Shaping a small binder against a universal stress protein

A site that combines a beta strand with hydrophobic side chains poses two chemical problems. A binder must give the strand's backbone polar groups hydrogen bonding partners, and it must also cover the nonpolar surface around them. The target here, a universal stress protein from Noviherbaspirillum, presents such a site. All structures and binding effects below are computed estimates, and none has been measured.

Target sequence: MNAGPARFRTLLVPVDGSPLSDKALAAAIAFAQPLHAKVIALAVAEPYPESLAPVSEEFNDRAMARARGHVGQAERLLHEAGLTCDGYCVASYEPHREILDTARRLGSDAIFIGLHGGDPLGRFFFGSQAQKVLAYSPVPVMVLR

Starting binder, 74 residues: SEKEKRKKFEKTISIAWKMAEEAKKSGKPLVVIFTLDELLNNPEAILESGRKSFVASGSMTEEEWQEYRKKLEE

In the starting model, binder residues 30 to 34 run alongside target V141 to R145, joined by backbone hydrogen bonds. The binder's first helix lies across target F8, F31 and L35, while its second reaches target A27, F31 and R145. Mutations are always in the binder. Each variant is made from, and compared with, the best design so far, called the reference.

V32K changes a strand valine that touches target M142 and forms backbone hydrogen bonds with target V141 and V143. We would expect binding to be much weaker than the reference's. No reliable binding arrangement emerges, probably because a charged lysine is costly to bury beside methionine between paired strands.

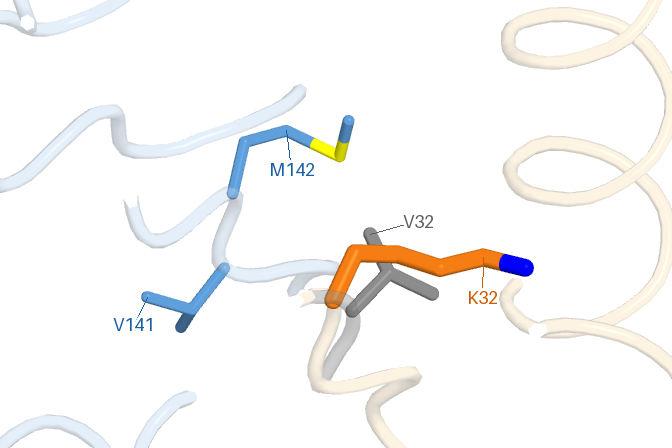
V32K near target V141 and M142, with the old side chain in gray, the new one in orange and target residues in blue. Each close-up shows one of several predicted models, with close polar atoms joined by dashes; the text goes by what most predictions agree on, which may be fewer bonds.

W17I replaces a first-helix tryptophan that covers target A6, R7 and F8. The mutant looks like a step backward in the prediction. Isoleucine still meets R7 and F8 but loses A6, and nearby contacts rearrange. The broad indole ring seems to cover this stretch better than a compact, branched side chain.

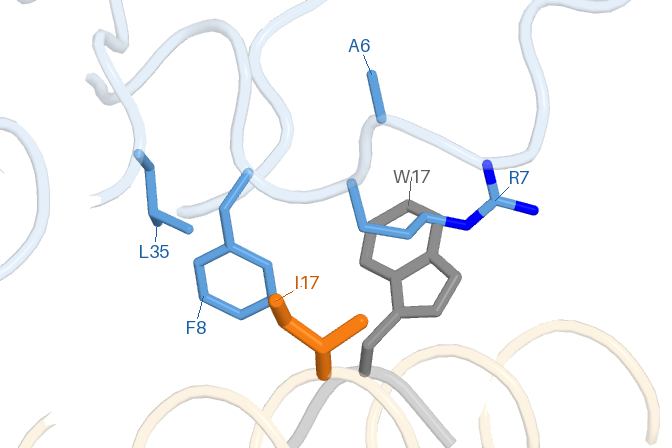
W17I with target A6, R7, F8 and L35.

L40P alters a second-helix leucine that only grazes target A30. Computation places it far below the reference, with no dependable model of the complex. So marginal a contact hardly explains the loss. More likely, proline, which lacks a backbone amide hydrogen, disrupts the helix.

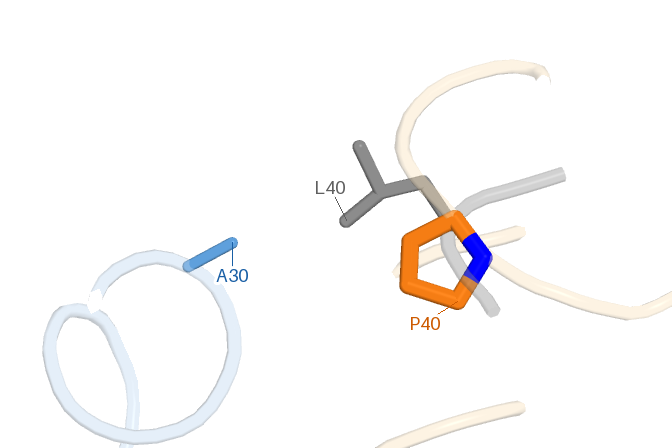
L40P near target A30, with the variant overlaid on the reference's pose.

L30K changes the loop leucine just before the strand, which rests on target P140 and hydrogen bonds through its backbone to target V141. The prediction is a severe impairment. The hydrogen bond survives but the P140 contact disappears, suggesting that lysine is a poor match for the nonpolar proline ring.

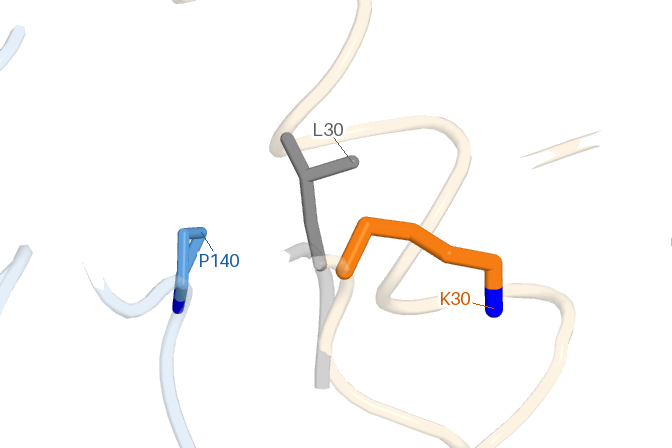
L30K beside target P140.

L36S shortens a second-helix residue that touches target A27. Here we would expect far weaker binding. Serine holds no lasting contact, the binder shifts, and its first helix loses contacts with target A6, F8 and L35 despite gains elsewhere. The leucine may help seat the whole binder.

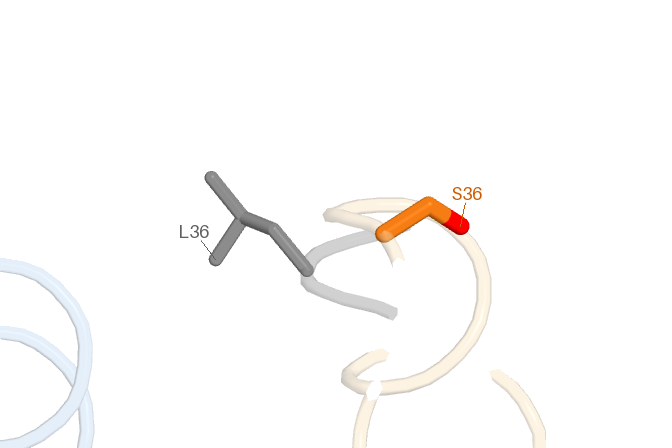
L36S, with the previous binder overlaid on the new pose.

E38D trims a second-helix glutamate that forms a salt bridge with target R145. In the model, this looks like an even trade. Aspartate makes the same bridge, so the exact reach of the acid appears unimportant.

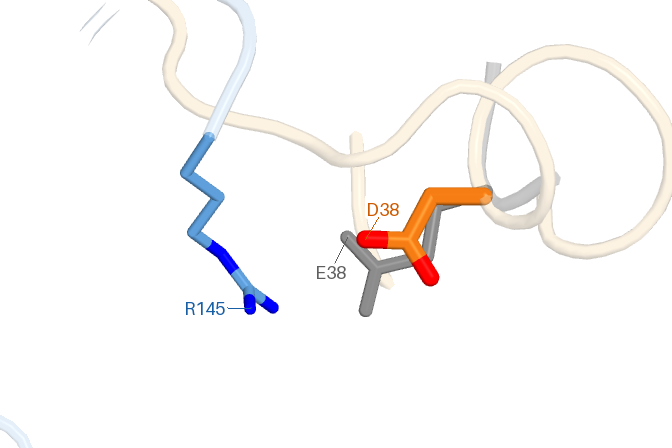
E38D beside target R145.

E10F puts an aromatic ring on the first helix, where the glutamate has no consistent target contact. The calculation places it about level with the reference, which remains the starting design. Phenylalanine reaches target P34 and L35, but the added contacts bring no evident benefit.

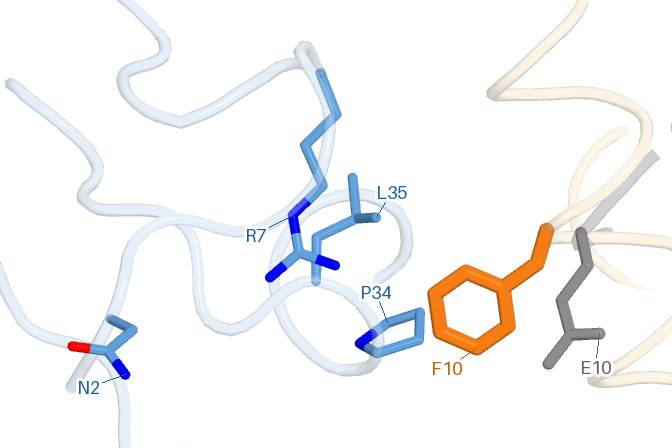
E10F with target N2, R7, P34 and L35.

L30E returns to the leucine over target P140, this time with an acid. A large impairment is predicted, and the binder cannot be placed with confidence. Since both charges fare badly, the likely trouble is putting any charge in this nonpolar spot.

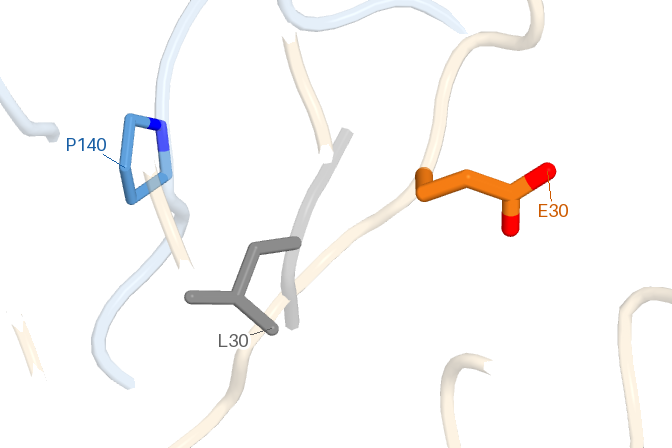
L30E near target P140, with the variant overlaid on the reference's pose.

P29D replaces the neighboring loop proline, which lies against target S137. We would expect weaker binding than the reference's. Aspartate finds no stable partner, and the first helix's contacts reshuffle. Proline may supply both a contact surface and a stiff approach to the strand.

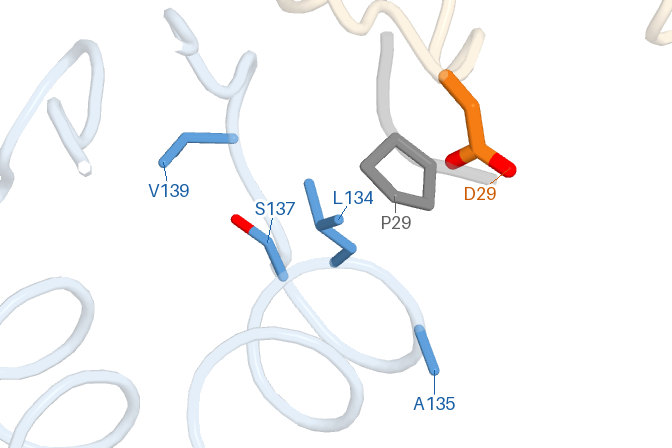
P29D with target L134, A135, S137 and V139.

F34Y adds a hydroxyl to the strand phenylalanine, which touches target M142 and L144 and makes backbone hydrogen bonds with target V143 and R145. The mutant looks like a setback in the prediction. All these contacts persist, so they do not explain the result. Perhaps the hydroxyl is crowded or poorly solvated in these nonpolar surroundings.

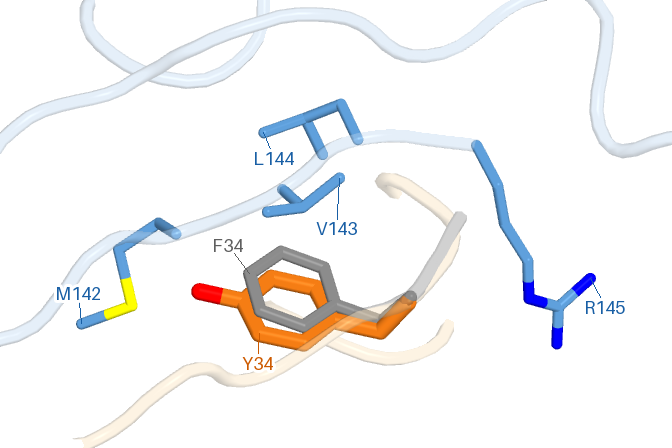
F34Y with target M142, V143, L144 and R145.

W17D puts a small acid in place of the tryptophan spanning target A6, R7 and F8. Computation ranks it far below the reference. Aspartate forms a salt bridge with R7, but the contacts with A6 and F8 vanish and the binder moves. An ion pair apparently cannot replace the ring's broad coverage.

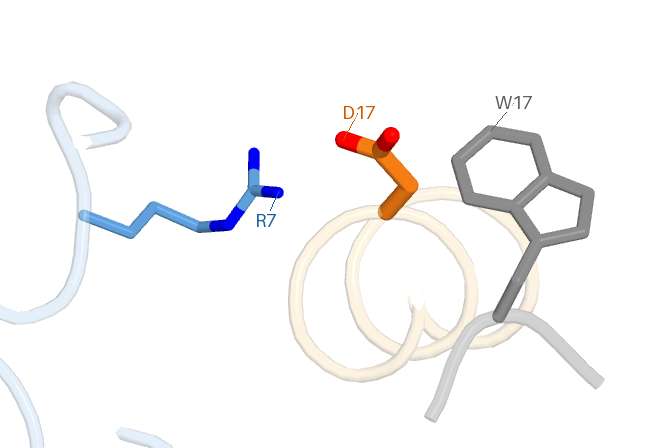
W17D near target R7, with the previous binder overlaid on the new pose.

F34L exchanges the ring against target M142 and L144 for an aliphatic side chain. Little change in binding is predicted, and the reference stands. Leucine keeps the backbone hydrogen bonds but loses both side-chain contacts, while binder I46 now meets M142, possibly compensating. Together with the tyrosine result, this suggests that being nonpolar matters more here than being aromatic.

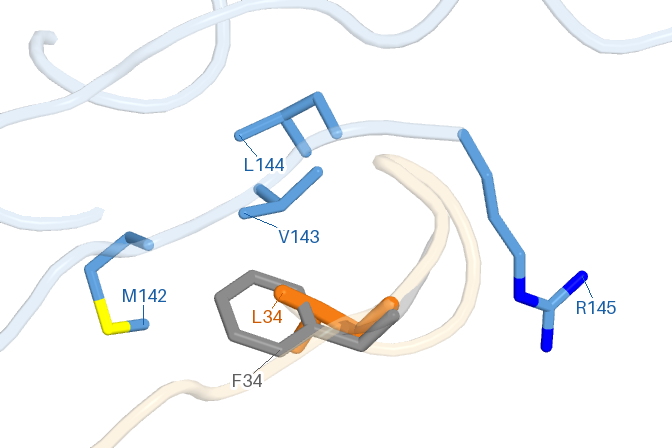
F34L with target M142, V143, L144 and R145.

E38R reverses the charge of the glutamate paired with target R145. We would expect binding to be much weaker. Two positive groups now sit close together, so repulsion probably replaces the attraction that either acid provides.

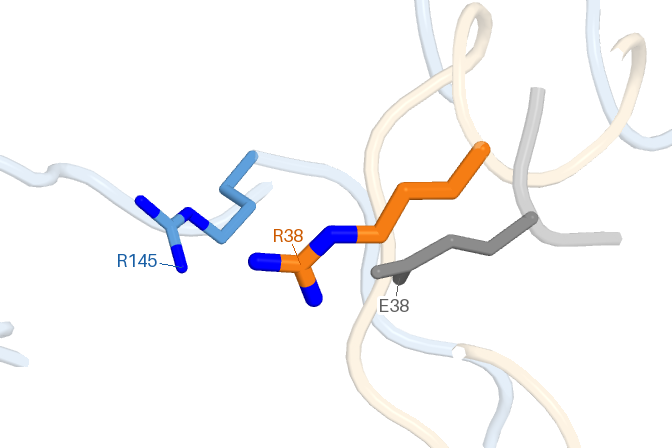
E38R beside target R145.

L72F enlarges a leucine in the binder's fourth helix that has no regular contact with the target. The mutant looks like an improvement in the prediction and becomes the reference. Phenylalanine also stays clear of the target, so the contacts offer no explanation, although an effect on the binder's own fold is possible.

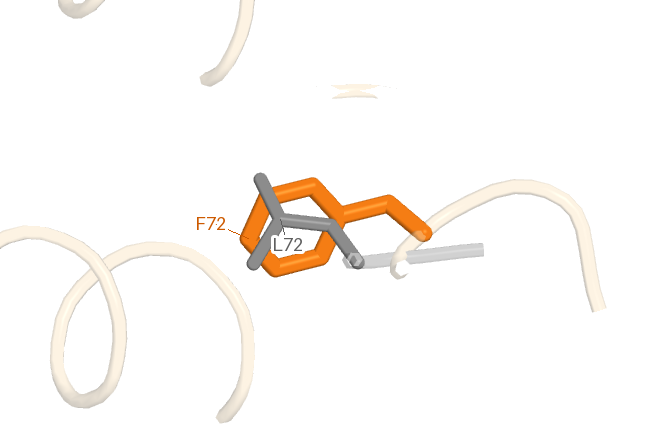
L72F, with no target residue near enough to show.

A16L, made with L72F in place, enlarges a first-helix alanine that touches target F8. The calculation puts it above the reference, and it is carried forward. Leucine retains F8 and also reaches target F31 and M142, while binder F9 gains target L35 and binder L40 settles against target A30. The larger side chain probably fills a hydrophobic space that alanine leaves open.

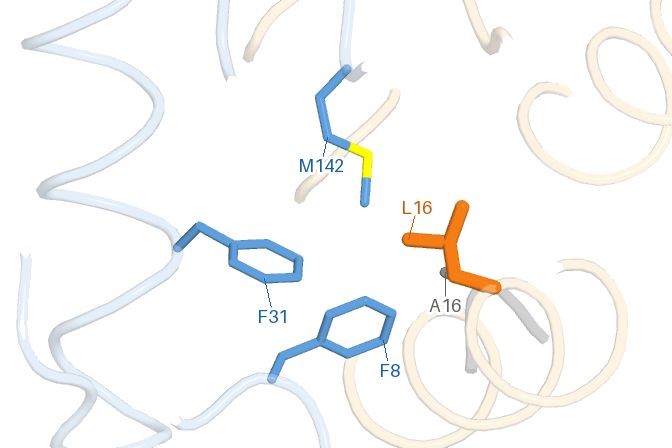
A16L with target F8, F31 and M142.

I13L, on the A16L/L72F reference, swaps isomers one helical turn away, where isoleucine now touches target F8, F31 and L35. The predicted effect is roughly neutral, and isoleucine stays. Leucine loses F8 but holds the other two, so either branching pattern seems adequate.

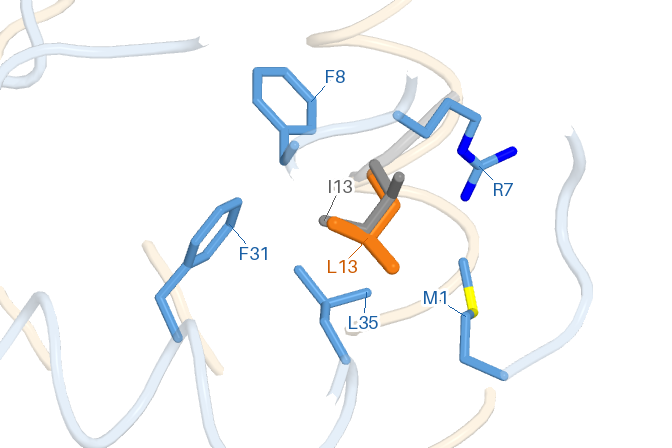
I13L with target M1, R7, F8, F31 and L35.

L30I makes the converse swap at the leucine resting on target P140. We would expect weaker binding than the reference's. The backbone bond to target V141 remains, but the P140 contact is lost, as is that between binder L16 and target F31. Branching next to the backbone may fit poorly here, even in a nonpolar residue.

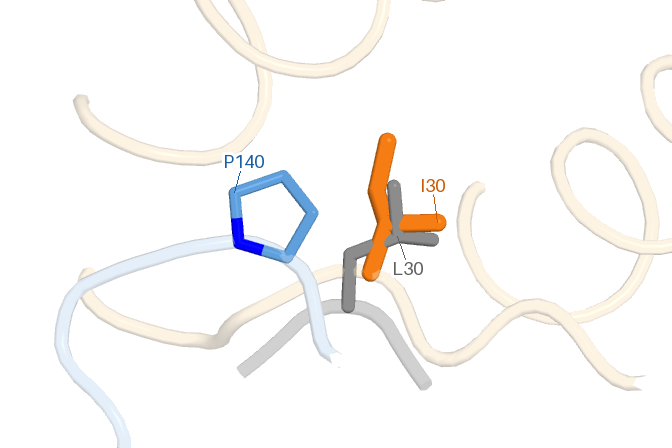
L30I beside target P140.

L30M offers target P140 an unbranched, flexible side chain in place of the same leucine. In the model, this looks like a step backward. Methionine keeps both the P140 contact and the backbone bond, yet binder L16 loses target M142 and binder P29 loses target A135. Leucine's particular shape may help align its neighbors, with nonpolar substitutes costing less than charged ones.

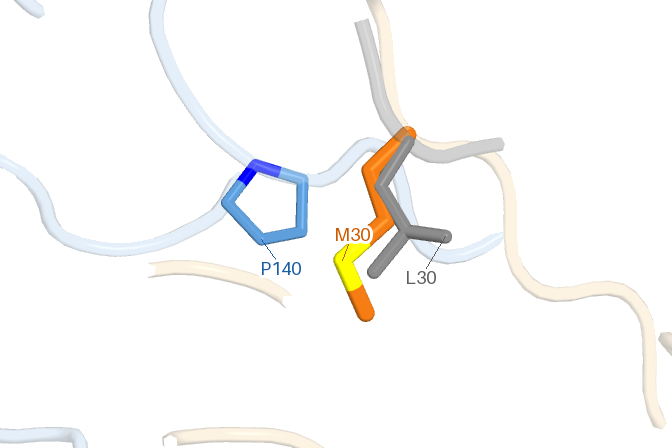
L30M beside target P140.

L16E places an acid where the introduced leucine contacts target F8, F31 and M142. Computation sets it far below the reference. Glutamate loses F8 and only brushes the other two. Although larger than alanine, it brings a carboxylate into a hydrophobic cluster, which suggests that bulk helps here only when it is nonpolar.

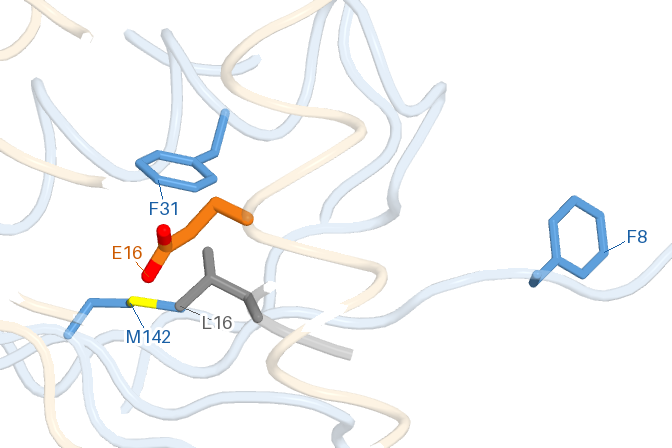
L16E with target F8, F31 and M142.

The best design overall is A16L/L72F, which is predicted to bind better than the starting design and has a confidently modelled interface.

Final binder: SEKEKRKKFEKTISILWKMAEEAKKSGKPLVVIFTLDELLNNPEAILESGRKSFVASGSMTEEEWQEYRKKFEE

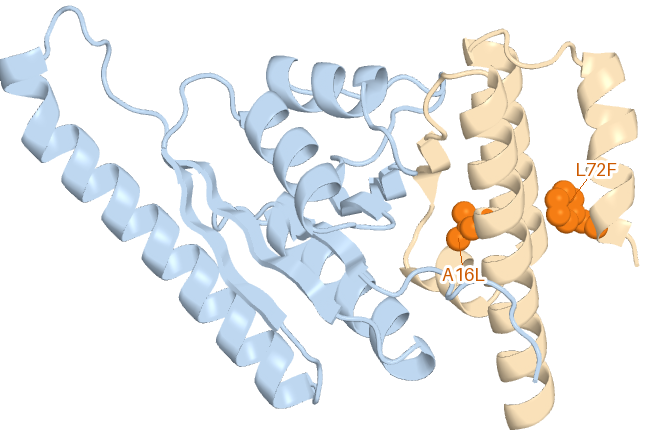
The final complex, with the target in pale blue, the binder in pale orange and the side chains changed by A16L/L72F as orange spheres.

For this target, the predictions favor a binder strand hydrogen bonded to target V141, V143 and R145 and lined with nonpolar side chains: valine at binder position 32, and phenylalanine or leucine at 34. Leading into the strand, they favor proline at 29 and leucine at 30, where even close relatives fall short.

On the binder's first helix, they favor leucine at 16 among target F8, F31 and M142, isoleucine or leucine at 13, and a broad tryptophan at 17 over target R7 and F8. On the second, they favor leucine at 36 against target A27 and either acid at 38 facing target R145. Phenylalanine at 72 is preferred for reasons the interface does not reveal.

The same predictions argue against charge at binder positions 16, 17, 30 and 32, aspartate at 29, tyrosine at 34, serine at 36, a positive charge at 38 and proline at 40. Extra hydrophobic contact appears to pay where it fills the space among target F8, F31 and M142, but brings no clear gain at position 10.